Q: The target is conglutin, a peanut seed storage protein, and the binder is a nanobody.

Target sequence: MRRERGRQGDSSSCERQVDRVNLKPCEQHIMQRIMGEQEQYDSYDIRSTRSSDQQQRCCDELNEMENTQRCMCEALQQIMENQCDRLQDRQMVQQFKRELMNLPQQCNFRAPQRCDLDVSGGRC

Starting nanobody: QVQLQESGGGLVQPGGSLRLSCAASGFIDDNSILSWVRQAPGEGREWVSSIMLYLNMAWYADSVKGRFTIARDNVKNTLYLLMDSLKSDDTAVYYCAKLKAIRSLDGDDYWGQGTQVTVSS

This is the structural model for those sequences.
């Protein structure tokens, strides 16, 4: 029993798997859906690349995990945590959570069961 | 600690264009939200546009969609607002601000002193 904790450095926990992927495209994808940027505005800078494929980039990053299906909930929780402080009110928080729960199916994964997205001590 | 200074305002005809600049001195963290906010005479402050630096994303108020563009020059540490198709309703003092949250108007943020934009025949 004690040996399982001693091997965490050699085996990839979901926390380690999530830490090794770039979640920024996922954060961008969800924010675009909440704020309506895909429907109403170009990106902020004409000189920068305007990518409407942030969803696909998000899915590609999630697929880099060793076991994406098993670690999906931890990935969703980390995405929520990364943006929590920037969400203005409870309505925006709930919209973000709704979009997060749609993300697995958008990337052809099953939605995780019993995934708690109340992060940051319930602030979000 | 950051200081913000706006410039580029002026008098223009309806349908005209202006570019506002906001020079920042001091450190601006990549987690910052930079914004343009305006205030017409006798009215409250109205959010215009914001850029979230970390995500490289921008948003606009409905009243300016398709006419205004927010941009940043990272080398010069300068925020811009490119305003096209100006209308008389765009007449206001325009402020550049570093805000805590998207579309926040709270006073814990850093604000410039403003630049006047007047759209008149």

Where does the nanobody sit?

A: On a mostly helical patch. Every structure and outcome here comes from computation rather than measurement. Residues are numbered sequentially along each chain, with no antibody scheme.

Of the binder's three loops, CDR1 meets target Arg86 through Asn31 and Ile33. In CDR2, Met52 also touches that arginine, while Tyr54, Leu55, Met57 and Trp59 line up along target Lys24, Gln28, Met31, Gln32 and Met35. In CDR3, Ile102 and Arg103 rest on target Met35. Each mutant is compared with the template, the best design so far.

Q: Were the binder to carry isoleucine 51 to tyrosine and asparagine 56 to leucine, how would it fare?

A: Likely worse than the template, which stays. Neither original CDR2 residue has a consistent target contact, and the mutant cannot be placed reliably, so contacts do not explain the loss.

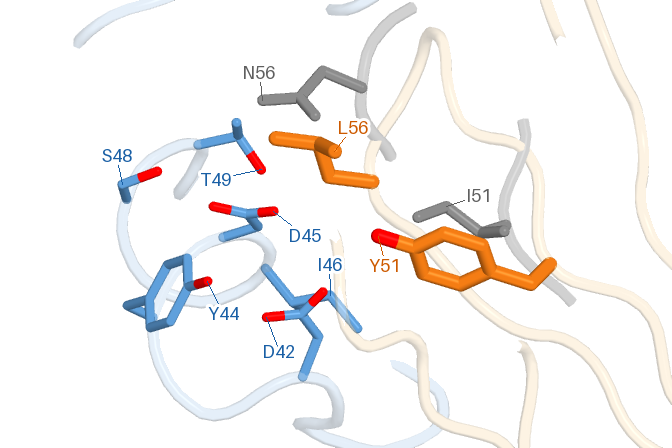
Binder isoleucine 51 to tyrosine and asparagine 56 to leucine, with old side chains gray, new ones orange, and target residues including Tyr44 and Ile46 blue. The close-ups each come from a single predicted structure, whose polar contacts are dashed; some don't hold up in repeat predictions, and the text doesn't count them.

Q: Are leucine 55 to isoleucine and isoleucine 102 to valine tolerated without loss of predicted affinity?

A: No, much predicted affinity is lost, and both are dropped. In the template, Leu55 lies against target Gln28 and Met31, its backbone hydrogen-bonding to Gln28, and Ile102 touches target Met35. The mutant has no dependable pose. Branching closer to the backbone at 55 may spoil the fit, though neither mutation is isolated.

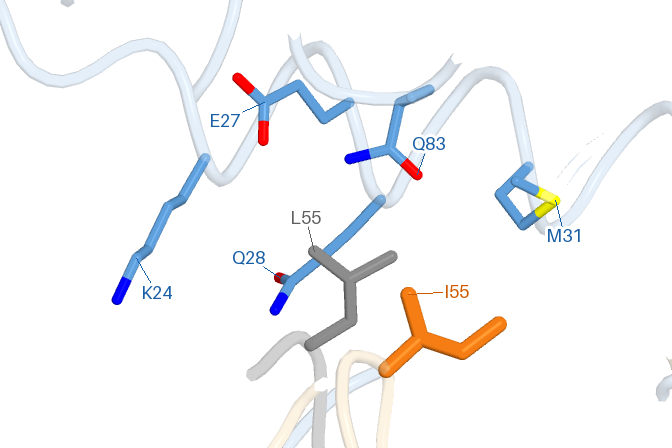
Binder leucine 55 to isoleucine, beside target Glu27, Gln28 and Met31.

Q: Might alanine 101 to phenylalanine with arginine 103 to methionine make a weaker binder in the predictions?

A: Not weaker; predicted stronger, in fact, and this becomes the template. In CDR3, Ala101 only grazes target Arg86, whereas Phe101 lies against both Arg86 and Gln88. Met103 keeps the contact with target Met35 and adds a backbone hydrogen bond to Gln88. Binder Ile102 and Ser104 also gain contacts with target Arg86 and Gln88, respectively. A ring can cover arginine's flat face, and methionine suits a nonpolar partner, so either mutation could contribute.

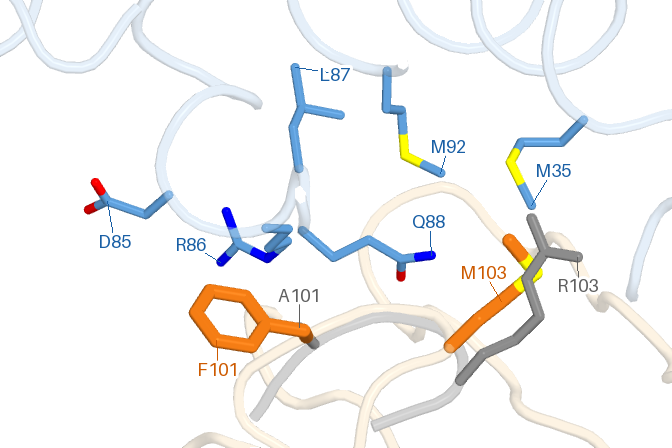
Binder alanine 101 to phenylalanine and arginine 103 to methionine, with target Met35, Arg86 and Gln88.

Q: How would isoleucine 51 to threonine with tyrosine 54 to lysine fare?

A: Likely on par with the template, which stays. Thr51 gains a hydrogen bond to target Tyr41. Lys54 keeps the backbone bond to target Lys24 but trades the ring's packing there for a salt bridge with Glu27. Losses elsewhere, including binder Ile102 against target Met31, may offset the gains.

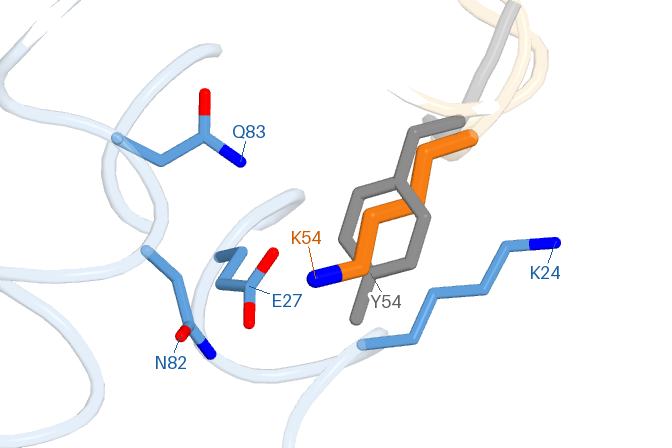
Binder tyrosine 54 to lysine, near target Lys24 and Glu27.

Q: Is methionine 52 to isoleucine tolerated without loss of predicted affinity?

A: Yes, and predicted affinity even improves, so it joins the template. Both side chains touch target Arg86, but nearby binder Tyr54 now lies against target Glu27 and hydrogen-bonds to it. The less flexible isoleucine may help position CDR2.

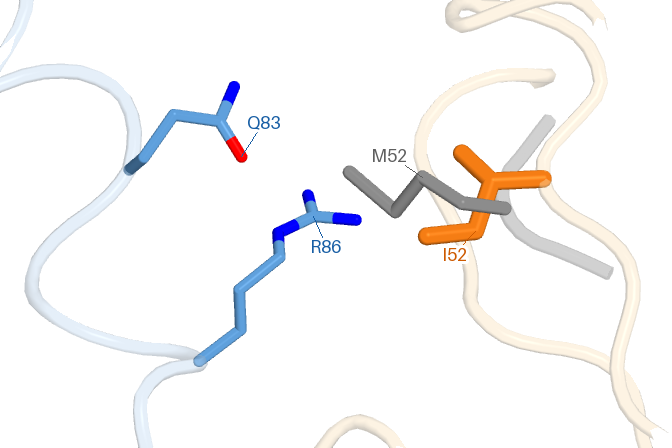
Binder methionine 52 to isoleucine, beside target Gln83 and Arg86.

Q: Would tyrosine 54 to serine with leucine 55 to asparagine be expected to weaken binding?

A: Yes, the mutant is predicted to be far weaker and is set aside. The template's pair covers target Lys24, Glu27, Gln28 and Met31, while the mutant finds no reliable placement. Small polar side chains probably cannot replace that packing along the helix.

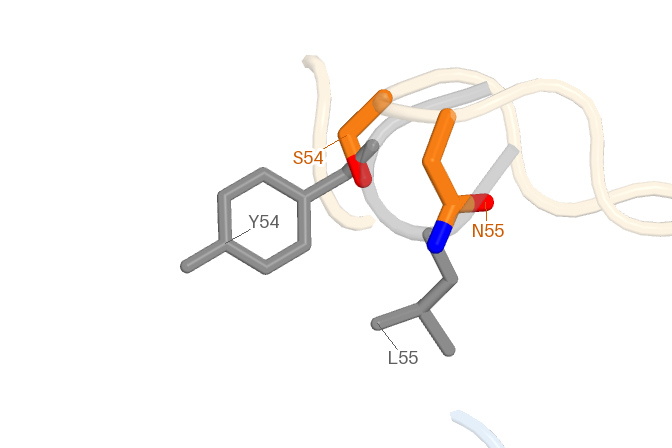
Binder tyrosine 54 to serine and leucine 55 to asparagine, with the old binder laid onto the new pose and no target residue close enough to draw.

Q: Were it to carry methionine 57 to leucine and isoleucine 102 to valine, how would it compare?

A: Likely level with the template, so neither is kept. In a shifted pose, Leu57 retains target Gln28 and Gln32 but loses Met31 and Gln38. Val102 exchanges target Met35 for Met92 and keeps the backbone bond with Arg86. Tolerance of valine here hints that position 55 causes the earlier loss involving Val102, although the templates differ.

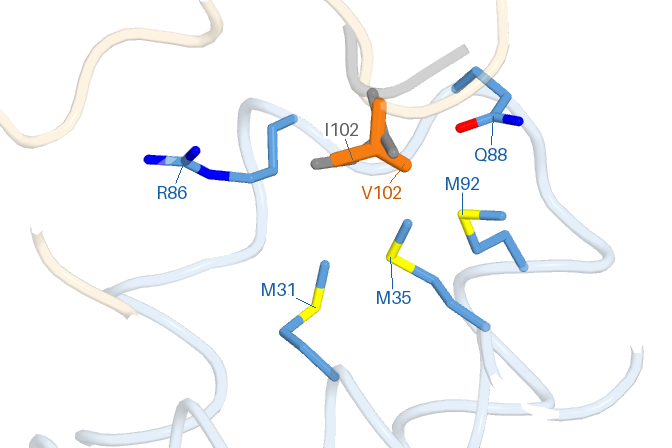
Binder isoleucine 102 to valine, among target Met31, Met35, Arg86 and Met92.

Q: Does predicted affinity survive leucine 53 to asparagine?

A: Yes, it is predicted to be about unchanged, and the template stays. This CDR2 position swaps packing against target Tyr41 for a hydrogen bond to it. Elsewhere, binder Lys65 gains a salt bridge with target Glu37 while backbone bonds to target Tyr41 and Gln88 disappear, plausibly an even trade.

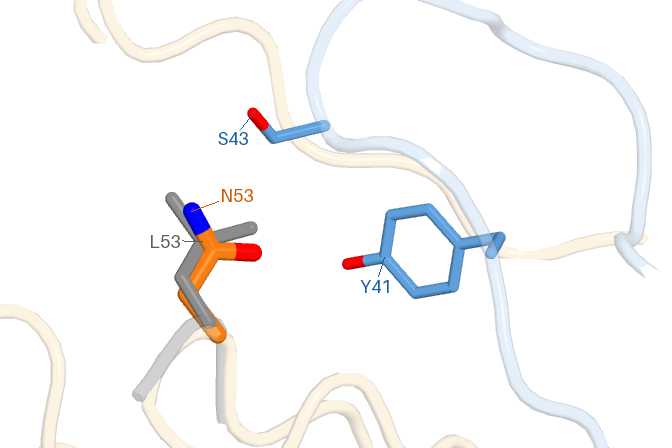
Binder leucine 53 to asparagine, near target Tyr41 and Ser43.

Q: Might isoleucine 52 to tyrosine with phenylalanine 101 to glutamine weaken predicted binding?

A: Yes, a weaker binder is predicted, and both are dropped. Tyr52 still touches target Arg86 and adds a hydrogen bond to Gln83. But where Phe101 spans target Arg86, Gln88 and Arg123, Gln101 reaches only Gln88. The pose moves and CDR1 loses contacts with target Arg86, so uncovering that arginine may be the cost.

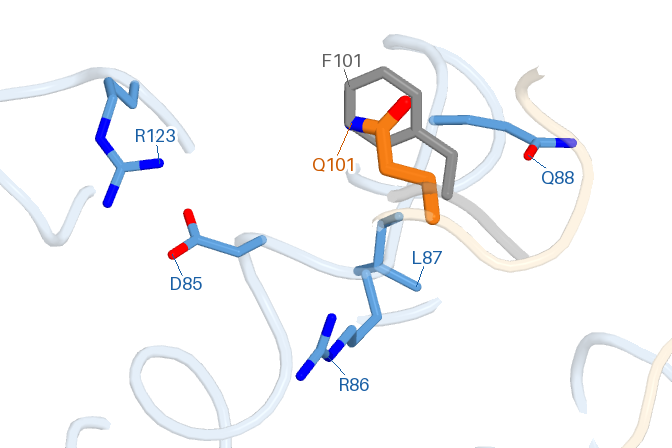
Binder phenylalanine 101 to glutamine, with target Arg86, Gln88 and Arg123.

Q: How would phenylalanine 101 to serine fare alone?

A: Likely far worse, so Phe101 stays. The mutant has no trustworthy pose. This template appears to rely on the packing around target Arg86 and Gln88, which serine seems too small to supply here.

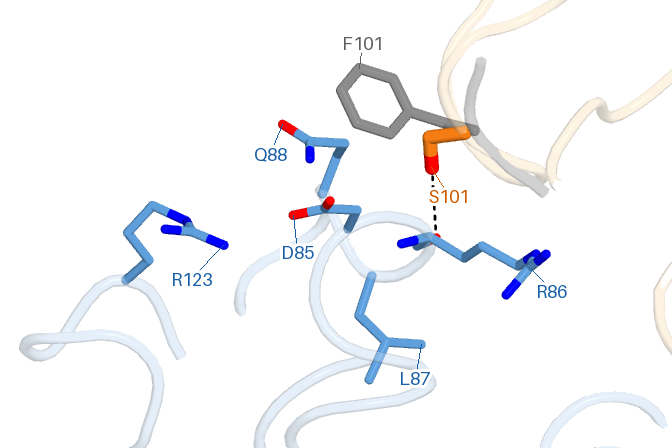
Binder phenylalanine 101 to serine, with target Arg86, Gln88 and Arg123.

Q: Is methionine 57 to glutamine tolerated without loss of computed affinity?

A: No, computed affinity falls sharply, and Met57 stays. It nestles among target Gln28, Met31, Gln32 and Gln38, whereas the mutant's placement is uncertain. Glutamine is similar in length, which suggests that its polar amide is the problem.

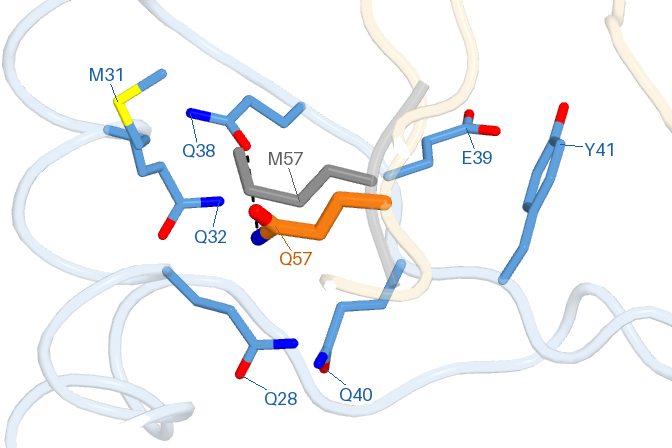
Binder methionine 57 to glutamine, among target Gln28, Met31, Gln32 and Gln38.

Q: Is alanine 58 to glutamine expected to make a weaker binder?

A: Not weaker, just about equivalent in the prediction, and it is not kept. Ala58 in CDR2 pairs its backbone with that of target Glu39, while Gln58 merely brushes target Gln38. The binder shifts, losing packing on target Tyr41 but bringing its Met57 against target Met35, which may compensate.

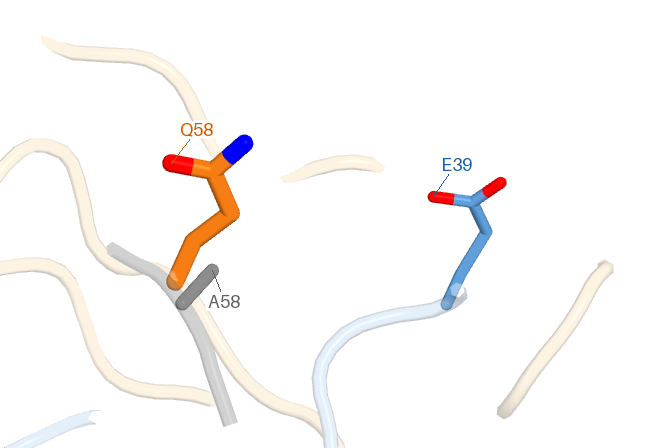
Binder alanine 58 to glutamine, beside target Glu39.

Q: Were the binder to carry asparagine 56 to histidine and serine 104 to threonine, how would it do?

A: Likely worse than the template, which stays. His56 keeps the backbone pairing with target Tyr41 and adds hydrogen bonds to Tyr41 and Lys24. Thr104 touches target Gln88 as serine does. However, binder Ile33, Leu55 and Ile102 lose contact with target Arg86, Met31 and Met35, respectively. The extra hydrogen bonds apparently do not repay that packing.

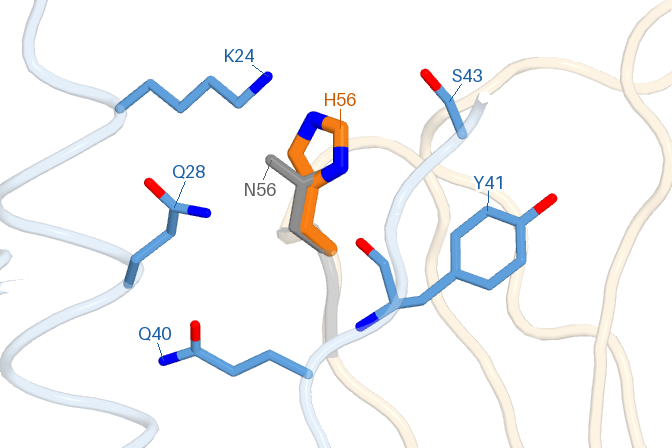
Binder asparagine 56 to histidine, near target Lys24, Gln28 and Tyr41.

Q: Are leucine 55 to threonine and tryptophan 59 to isoleucine tolerated without loss of predicted affinity?

A: No, predicted affinity drops steeply, and neither is kept. In the template, Leu55 covers target Glu27, Gln28 and Met31, and Trp59 rests on target Met35 and Gln38. The mutant cannot be positioned with any certainty. Both replacements are smaller and probably leave the helix poorly covered, though their effects cannot be separated.

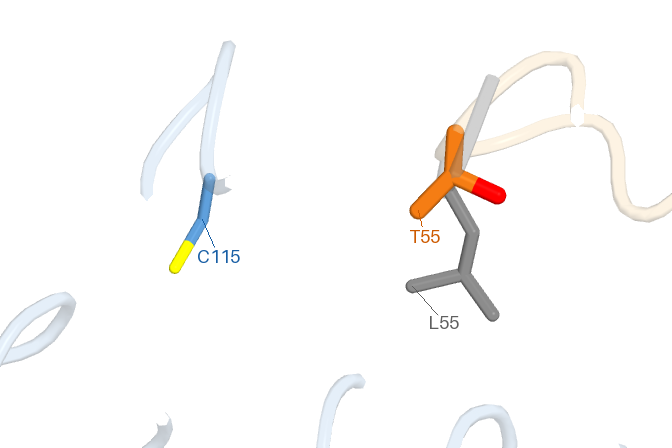
Binder leucine 55 to threonine, with the old binder laid onto the new pose and target Cys115 drawn.

Q: Might methionine 103 to glycine weaken predicted binding?

A: Yes, a weaker binder is predicted, and Met103 stays. Its packing on target Met35 and backbone bond to Gln88 both vanish, and the pose moves. Glycine has no side chain to offer and may also loosen CDR3.

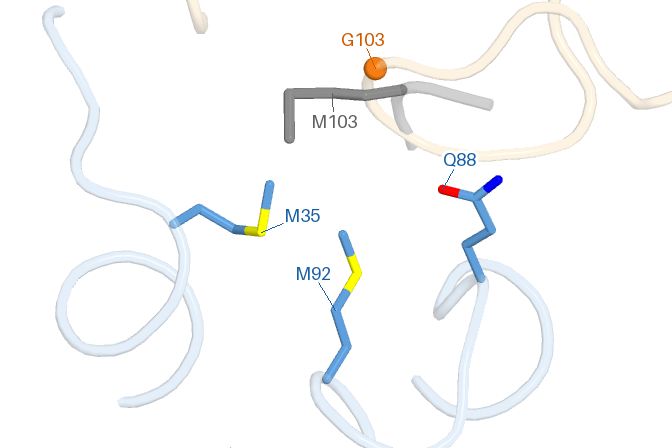
Binder methionine 103 to glycine, near target Met35, Gln88 and Met92.

Q: How would alanine 58 to histidine with aspartate 109 to asparagine fare?

A: Likely better, and this becomes the template. The contacts do not explain why. His58 loses alanine's backbone pairing with target Glu39 and finds no lasting partner, while position 109 in CDR3 has none before or after. In the shifted pose, binder Met57 reaches target Met35, but packing on target Tyr41 is lost. Neither mutation can be credited alone.

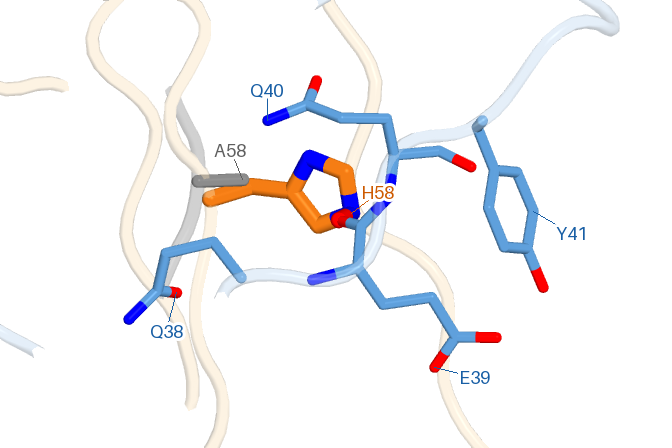
Binder alanine 58 to histidine, near target Gln38, Glu39 and Tyr41.

Q: Does predicted affinity survive histidine 58 to threonine with phenylalanine 101 to threonine?

A: Yes, it is predicted to be roughly unchanged, so the template stays. Thr58 just grazes target Glu37. Phe101 lies against target Arg86, Leu87 and Gln88, and Thr101 retains only Arg86. As the pose moves, binder Ile52 gains contact with that arginine and Trp59 hydrogen-bonds to the backbone of target Met35, perhaps making up the difference. A ring at 101 thus seems dispensable in this setting, where Arg86 stays covered.

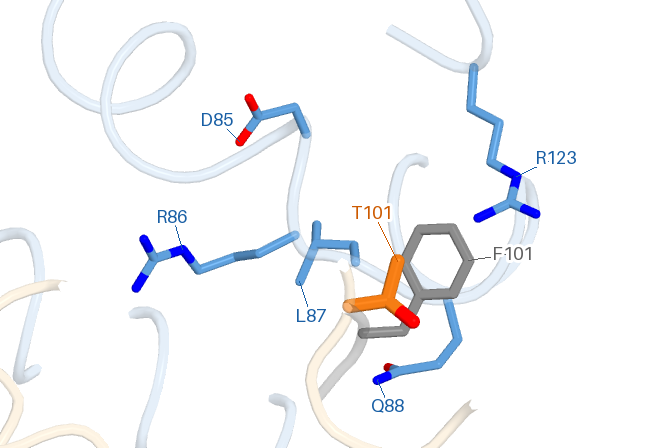
Binder phenylalanine 101 to threonine, with target Arg86, Leu87 and Gln88.

Q: Would isoleucine 33 to valine with leucine 53 to asparagine be expected to make a weaker binder?

A: Not weaker; the prediction is stronger, and both are kept. Val33 in CDR1 touches target Arg86 as isoleucine does, and position 53 has no consistent contact either way. The binder shifts, its Asn31 trading a hydrogen bond to target Arg86 for bonds to Gln83 and the backbone of Asn82, and its Trp59 bonding to the backbone of target Met35. That rearrangement may account for the gain. Asn53 alone is about neutral on an earlier template, so the benefit could come from Val33, the combination or the changed setting.

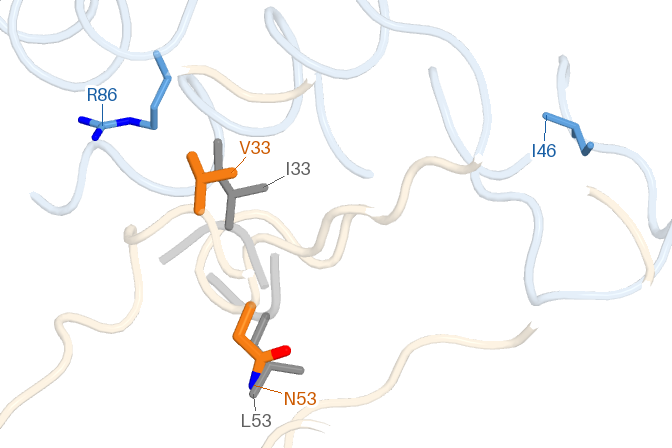
Binder isoleucine 33 to valine and leucine 53 to asparagine, with target Ile46 and Arg86.

Q: Which design is best overall?

A: That last mutant, which is predicted to be far better than the start and has a confidently modelled interface. It carries isoleucine 33 to valine, methionine 52 to isoleucine, leucine 53 to asparagine, alanine 58 to histidine, alanine 101 to phenylalanine, arginine 103 to methionine and aspartate 109 to asparagine.

Final nanobody: QVQLQESGGGLVQPGGSLRLSCAASGFIDDNSVLSWVRQAPGEGREWVSSIINYLNMHWYADSVKGRFTIARDNVKNTLYLLMDSLKSDDTAVYYCAKLKFIMSLDGDNYWGQGTQVTVSS

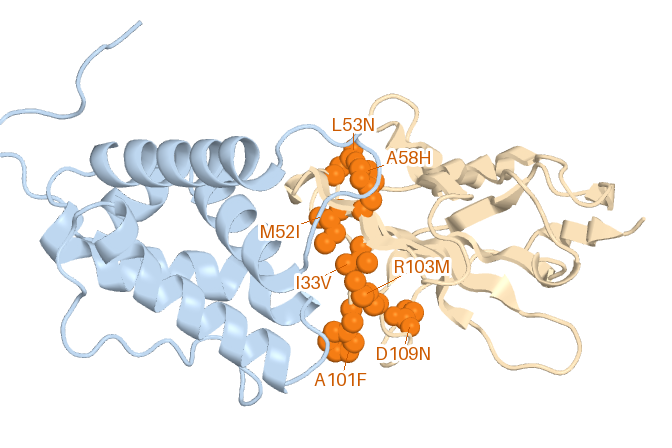
The whole final complex, with the target pale blue, the binder pale orange, and side chains that differ from the start as orange spheres.

Q: What does this target want from a binder?

A: The predictions favor packing over two neighboring areas. Along the target helix from Lys24 to Met35, they favor binder Leu55, a nonpolar side chain such as methionine at 57, and the large ring of Trp59. Position 54 suits a side chain that can reach target Glu27, such as tyrosine or perhaps lysine.

Around target Arg86 and Gln88, they favor branched nonpolar residues at binder positions 33, 52 and 102, with phenylalanine the best-supported choice at 101. Binder Met103 helps cover target Met35, and Asn31 supplies hydrogen bonds to target Asn82 and Gln83. Binder positions 53 and 58 are more permissive.

The predictions argue against glutamine at 57, serine at 101 and glycine at 103. Every mutant that replaces Leu55 also fares far worse, although each carries a second mutation. Extra hydrogen bonds appear to be no sure substitute for packing against target Met31, Met35 and Arg86.